Biochemist: The target is a HigA2-like helix-turn-helix domain-containing protein from an unclassified Mesorhizobium: MAATHPRRMNREGNSDTINLRSSSKAARDELRSALTATVARRELSQTDAAKLCRTDQPTMSKVMAGRVDSISIDQLARWLTALGCTVEIHLYGPVVDQDGALRVVIHE

The starting antibody Fv, numbered sequentially along each chain (H: heavy, L: light, target residues unprefixed), is: VH: EVQLVQSGAEVKKPGESLKISCKGSGYNFATHIVGWVRQMPGKGLEWMGDIYALEDSATYSEKFKVQVTISADKSISTAYLQWSSLKASDTAMYYCARINIGFGPSGGPFLDYWGQGTLVTVSS VL: DIVMTQTPLSLSVTPGQPASISCRSSQSLLDSDGNTNLHWYLQKPGQSPQLLIYKVSNRASGVPDRFSGSGSGTDFTLKISRVEAEDVGVYYCSQDGSLYETFGQGTKVEIK

Structural biologist: Every structure and binding effect here is computed rather than measured.

Biochemist: Does combining H:aspartate 50 to proline, H:threonine 59 to asparagine, H:asparagine 100 to histidine and L:aspartate 33 to leucine damage the interface?

Structural biologist: Yes, predicted binding suffers greatly. In the parent, our best design so far, H:Asp50 forms salt bridges with Lys51 and Arg54, H:Thr59 hydrogen-bonds to Arg54, and L:Asp33 to the Gln46 backbone. Disrupting these could explain it, but the variant cannot be placed reliably on the target.

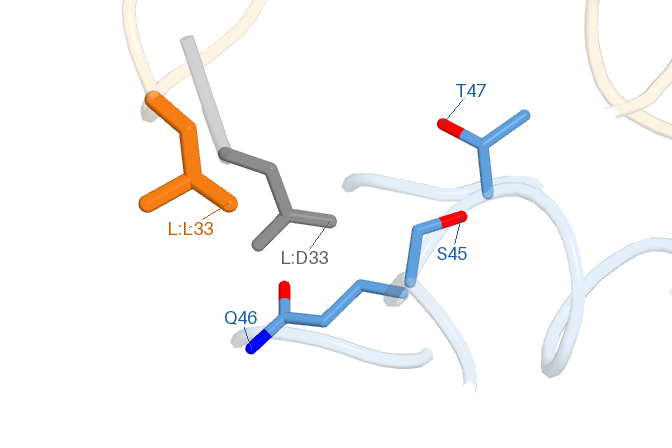
L:aspartate 33 to leucine is overlaid on the parent's pose near Ser45, Gln46 and Thr47, with the old side chain gray, the new orange and the target blue. Each close-up shows one of several predicted models, with close polar atoms joined by dashes; some don't hold up in repeat predictions, and the text doesn't count them.

Biochemist: True or false: H:phenylalanine 103 to arginine would cost some binding.

Structural biologist: False; predicted binding improves, and this becomes the parent. The phenylalanine, in CDR-H3, only grazes Glu43. Arginine packs against it and forms a salt bridge, so the complementary charge probably helps.

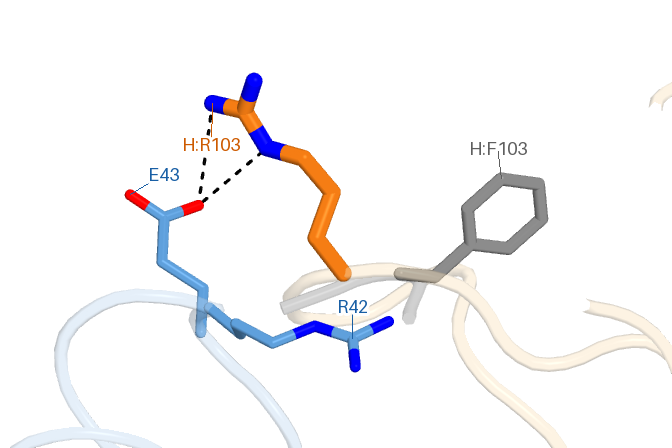
H:phenylalanine 103 to arginine is shown with Arg42 and Glu43.

Biochemist: Could H:isoleucine 51 to leucine, H:tyrosine 52 to valine, H:glycine 104 to alanine and L:aspartate 33 to glycine together boost binding?

Structural biologist: No, they likely reduce it sharply, and no dependable pose emerges. In CDR-H2, H:Tyr52 lies against Leu52, Arg54 and Ala82 and hydrogen-bonds to the Ala82 backbone. Valine lacks its reach and hydroxyl, though the other edits may share the blame.

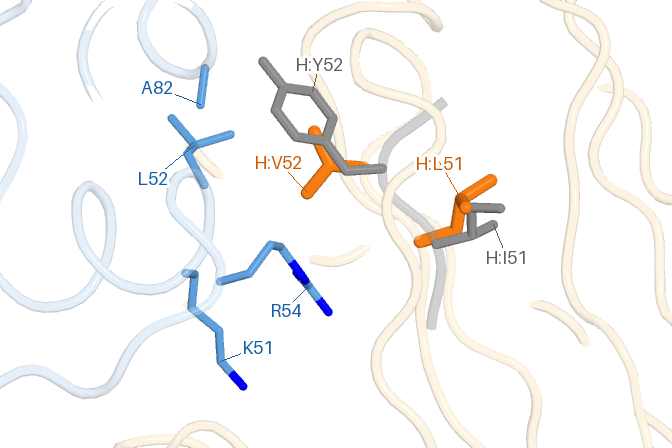
H:tyrosine 52 to valine and H:isoleucine 51 to leucine appear with Leu52, Arg54 and Ala82.

Biochemist: With H:glutamate 55 to isoleucine, H:isoleucine 99 to leucine, H:arginine 103 to glutamate and L:aspartate 33 to asparagine, is the binder less sticky?

Structural biologist: Yes, it is predicted to be far less sticky. Replacing H:Arg103 with glutamate would turn the attraction to Glu43 into repulsion. That is only a suspicion, since the edits come together and the new geometry is uncertain.

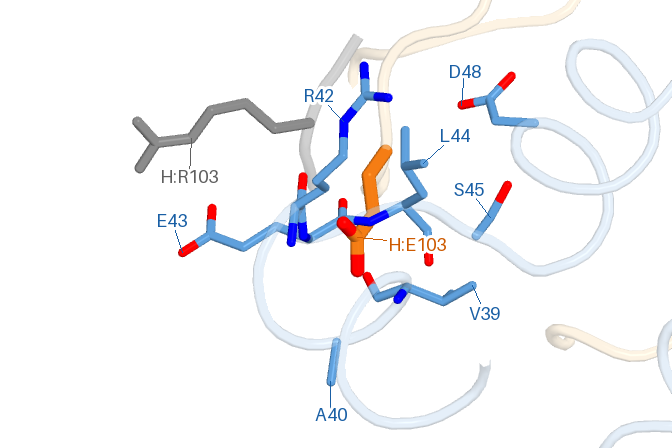
H:arginine 103 to glutamate is overlaid on the parent's pose near Arg42, Glu43 and Asp48.

Biochemist: Can you tell me whether H:glycine 102 to histidine with L:glycine 97 to alanine harms the interface?

Structural biologist: Yes, binding likely suffers. H:Gly102 skims Glu43, Leu44 and Asp48, while L:Gly97 skims Thr47 and Gln57. Added bulk might disturb a loop, but without a trustworthy pose the contacts cannot explain the loss.

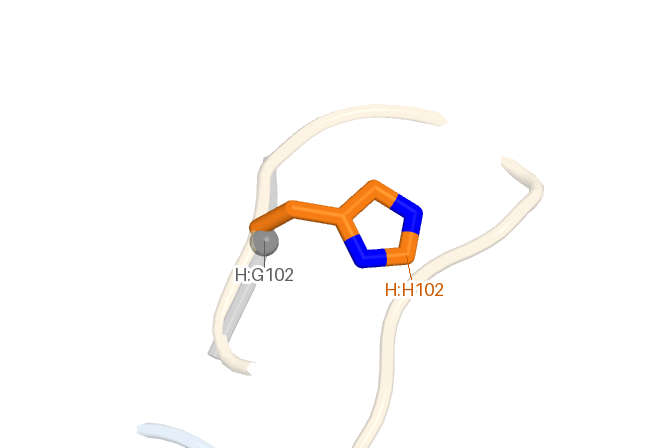
H:glycine 102 to histidine is shown with no target residue close enough to draw.

Biochemist: True or false: H:isoleucine 33 to leucine would weaken binding.

Structural biologist: False; predicted binding is retained, and the parent stays. This CDR-H1 isoleucine rests against Lys51, Leu52 and Arg54. Leucine keeps only the Lys51 contact, which apparently suffices for a similarly sized hydrophobic residue.

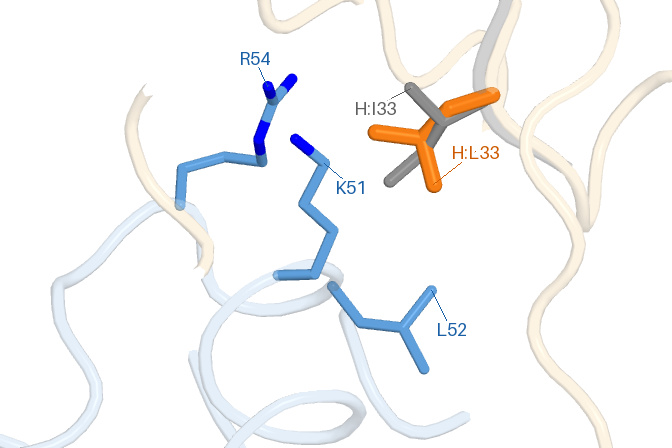
H:isoleucine 33 to leucine appears beside Lys51, Leu52 and Arg54.

Biochemist: Could H:isoleucine 33 to alanine with H:glutamate 55 to aspartate strengthen binding?

Structural biologist: No, computed binding falls steeply, leaving no convincing pose. Both edits shorten side chains. Alanine may lose the Lys51 packing that leucine preserves, and aspartate may not reach Thr81, to which H:Glu55 hydrogen-bonds.

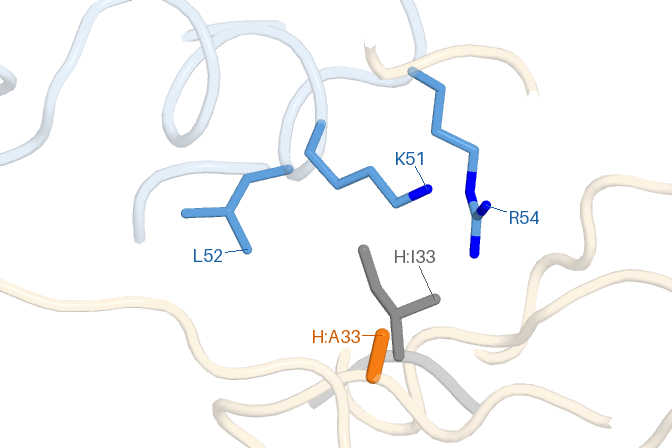
H:isoleucine 33 to alanine appears beside Lys51, Leu52 and Arg54.

Biochemist: Does the binder lose stickiness with H:alanine 58 to tryptophan, H:asparagine 100 to lysine, L:aspartate 31 to asparagine and L:leucine 99 to aspartate?

Structural biologist: Yes, the predicted loss is large, and the binding mode is unresolved. In the parent, L:Asp31 hydrogen-bonds to Thr47, and L:Leu99 packs against Thr55 and Asp56. Putting an aspartate beside Asp56 is one plausible cause.

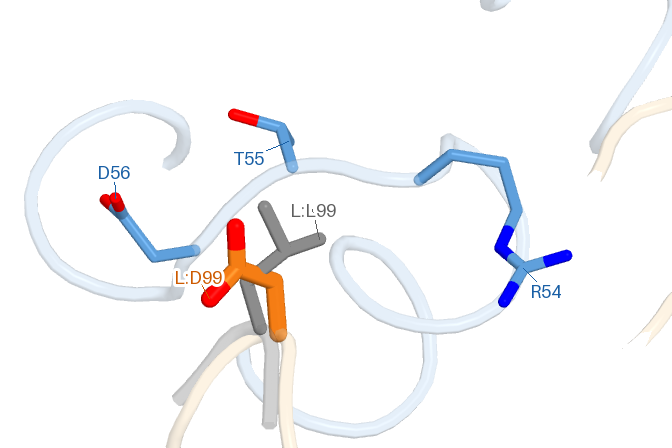
L:leucine 99 to aspartate is shown with Arg54, Thr55 and Asp56.

Biochemist: Do H:leucine 54 to phenylalanine and L:serine 32 to leucine damage the interface?

Structural biologist: No, binding likely holds, and the parent stays. Either residue at H:54 only brushes the target. L:Ser32 hydrogen-bonds to Gln46, Gln57 and Ser61, whereas leucine packs against Gln57 and bonds to it through its own backbone. New hydrogen bonds from L:Asp33 and H:Glu55 may offset the losses, which include the bridge from H:Asp50 to Lys51.

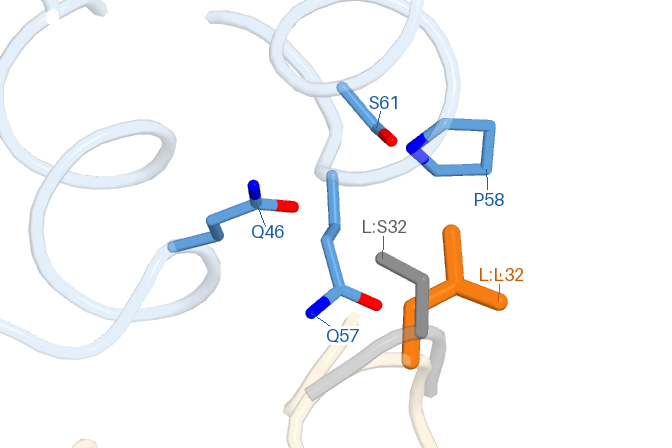
L:serine 32 to leucine appears with Gln46, Gln57, Pro58 and Ser61.

Biochemist: True or false: H:glutamate 55 to isoleucine with L:asparagine 37 to leucine would sacrifice some binding.

Structural biologist: False; predicted binding rises, and both edits enter the parent. H:Ile55 gives up the Thr81 hydrogen bond and lies against Arg54 and Ala82. In CDR-L1, L:Leu37 replaces a hydrogen bond to Thr47 with packing. Nonpolar contact may pay better than bonds that compete with water, though neither edit is tested alone.

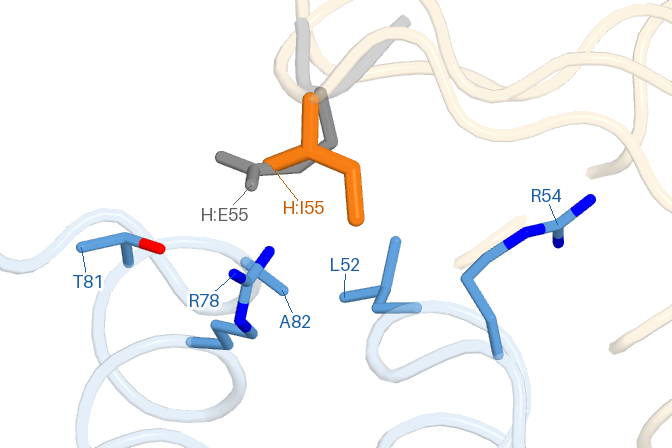
H:glutamate 55 to isoleucine is shown with Arg54, Thr81 and Ala82.

Biochemist: Could H:aspartate 50 to asparagine boost affinity?

Structural biologist: No, predicted affinity drops drastically, with no credible placement on the target. In this parent, H:Asp50 forms a salt bridge with Arg54. Asparagine is similar in size but neutral, which strongly suggests that the charge matters.

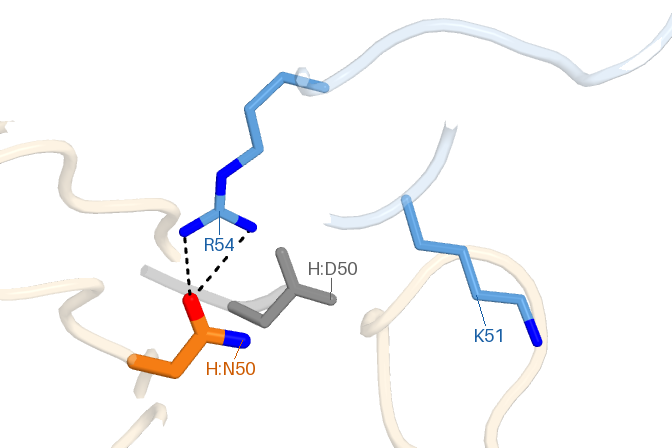
H:aspartate 50 to asparagine appears beside Lys51 and Arg54.

Biochemist: With H:glycine 104 to serine, does the binder become less sticky?

Structural biologist: No, it is predicted to be about equally sticky, so the parent stays. Both residues make a backbone-to-backbone hydrogen bond with Glu43, which probably explains why a small side chain changes little.

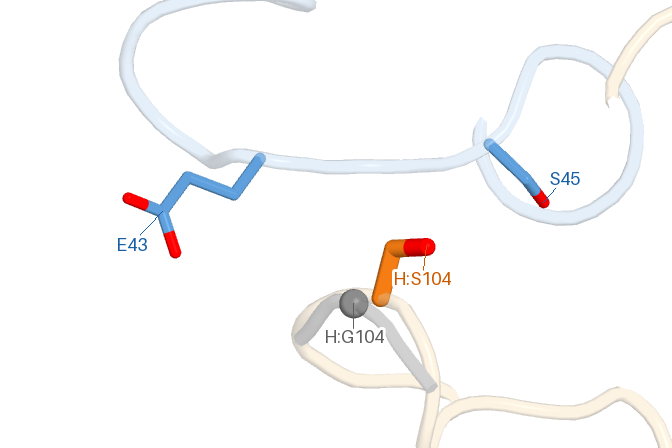
H:glycine 104 to serine is shown with Glu43 and Ser45.

Biochemist: Would H:isoleucine 55 to proline, H:arginine 103 to isoleucine, L:asparagine 35 to serine and L:glycine 97 to arginine hurt the interface?

Structural biologist: Yes, binding likely suffers badly. H:Pro55 loses the packing against Arg54 and Ala82, and L:Ser35 makes no lasting contact. H:Ile103 still touches Glu43 but is uncharged, and the backbone bonds from H:Gly104 to Glu43 and H:Gly108 to Asp48 disappear. L:Arg97 trades a backbone bond to Lys51 for a hydrogen bond to Gln57. New CDR-L1 bonds apparently cannot compensate.

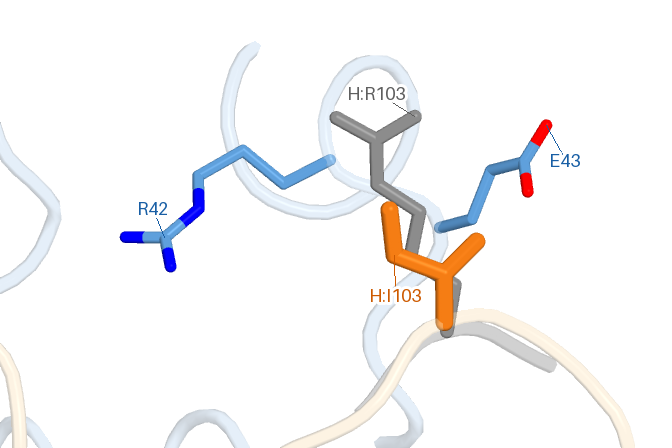
H:arginine 103 to isoleucine appears beside Arg42 and Glu43.

Biochemist: True or false: H:arginine 103 to tyrosine, H:glycine 108 to aspartate, L:aspartate 33 to glutamine and L:asparagine 35 to glutamine would cost binding.

Structural biologist: True, much of the predicted binding is lost. H:Tyr103 packs against Arg42 and Glu43 but carries no charge. H:Asp108 bonds to Ser45 instead of Asp48, which might repel it. L:Gln33 loses the bond to the Gln46 backbone, L:Gln35 has no stable partner, and L:Asp31 loses its Thr47 bond. Several of these may contribute.

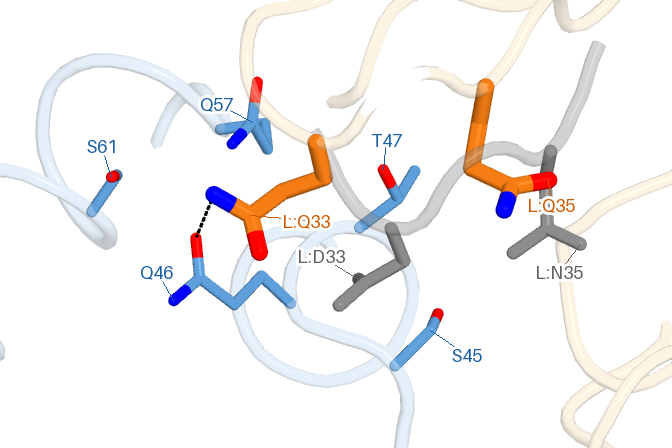
L:aspartate 33 to glutamine and L:asparagine 35 to glutamine appear with Ser45, Gln46 and Thr47.

Biochemist: Could H:asparagine 100 to arginine, H:glycine 104 to serine, L:glycine 97 to phenylalanine and L:leucine 99 to isoleucine raise affinity?

Structural biologist: Yes, predicted affinity rises, and this becomes the parent. In CDR-L3, L:Phe97 gains packing against Pro58 and loses its backbone bond to Lys51. L:Ile99 now makes such a bond while preserving contact with Arg54 and Thr55. H:Arg100, like the asparagine, only grazes Asp48, and H:Ser104 keeps the Glu43 bond. H:Gly102 and H:Pro109 also gain contacts with Asp48. The serine is neutral alone, but the credit cannot be divided further.

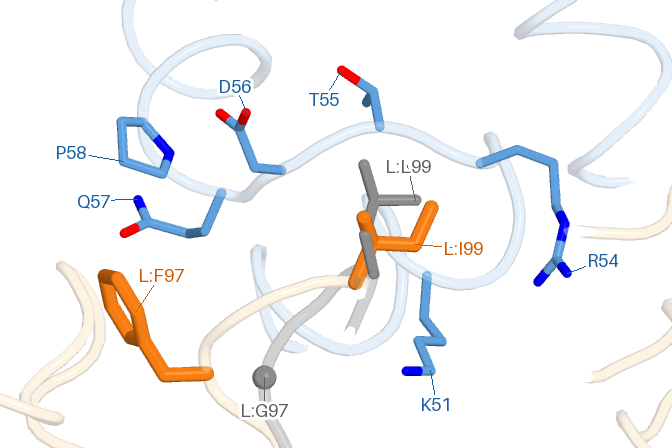
L:leucine 99 to isoleucine and L:glycine 97 to phenylalanine appear with Lys51, Arg54, Thr55 and Pro58.

Biochemist: Does L:tyrosine 100 to histidine make the binder less sticky?

Structural biologist: No, modelled binding stays about level, and the parent is kept. Neither residue consistently touches the target. Lys51 gains contact with H:Pro109 while losing H:Ile99 packing and the L:Ile99 bond, apparently with little net effect.

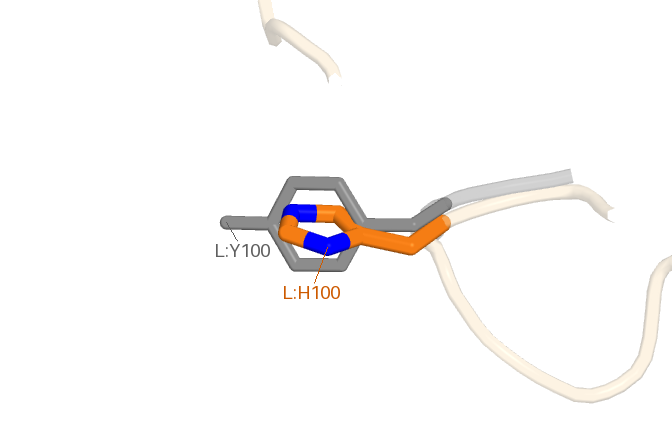
L:tyrosine 100 to histidine is shown with no target residue within drawing range.

Biochemist: Does H:phenylalanine 110 to tyrosine damage the interface?

Structural biologist: No, binding likely holds, and the parent stays. Neither ring engages the target steadily. New hydrogen bonds from H:Asp50 to Arg54 and H:Ser104 to Glu43 bring no clear predicted benefit.

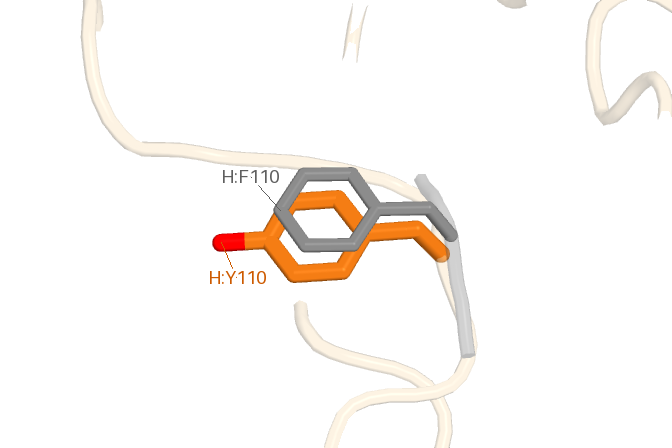
H:phenylalanine 110 to tyrosine is shown with no target residue near enough to include.

Biochemist: Which design comes out best overall?

Structural biologist: The one carrying H:Ile55, H:Arg100, H:Arg103, H:Ser104, L:Leu37, L:Phe97 and L:Ile99. It is predicted to bind far better than the start, with moderate confidence in its interface: VH: EVQLVQSGAEVKKPGESLKISCKGSGYNFATHIVGWVRQMPGKGLEWMGDIYALIDSATYSEKFKVQVTISADKSISTAYLQWSSLKASDTAMYYCARIRIGRSPSGGPFLDYWGQGTLVTVSS VL: DIVMTQTPLSLSVTPGQPASISCRSSQSLLDSDGNTLLHWYLQKPGQSPQLLIYKVSNRASGVPDRFSGSGSGTDFTLKISRVEAEDVGVYYCSQDFSIYETFGQGTKVEIK

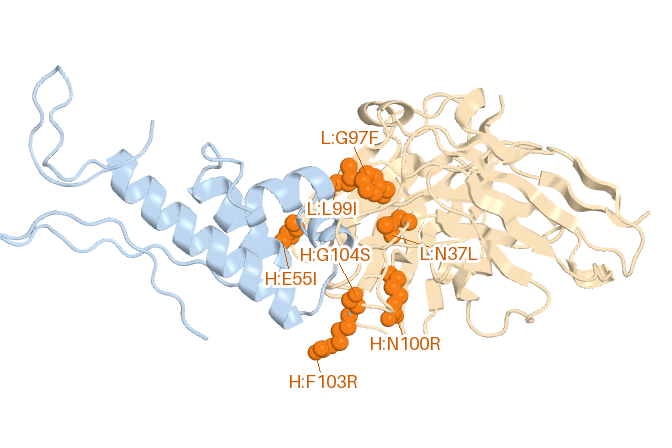
The final complex shows the target in pale blue, the binder in pale orange and side chains that differ from the start as orange spheres.

Biochemist: What does this target want from a binder?

Structural biologist: The predictions favor matched charges. Single edits support an acid at H:50 facing Arg54 and arginine at H:103 facing Glu43. In the final model, L:Asp96 and L:Glu101 also pair with Lys51, though neither is varied.

Around those charges, they favor hydrophobic packing: isoleucine or leucine at H:33, H:Ile99 and H:Ile101 against Lys51, and H:Tyr52 across Leu52, Arg54 and Ala82. H:Ile55 against Ala82, L:Leu37 against Thr47, L:Phe97 against Pro58 and L:Ile99 against Thr55 are supported only in combination. They also favor keeping the CDR-H3 backbone bonded to Glu43 and Asp48, with small residues at H:102, H:104 and H:108, and keeping L:Asp31 and L:Asp33 bonded to Thr47 and Gln46.

The clearest thing to avoid is neutralizing H:Asp50. Combined edits also caution, less certainly, against shrinking H:Ile33 or H:Tyr52 and against placing acids beside Glu43, Asp48 or Asp56.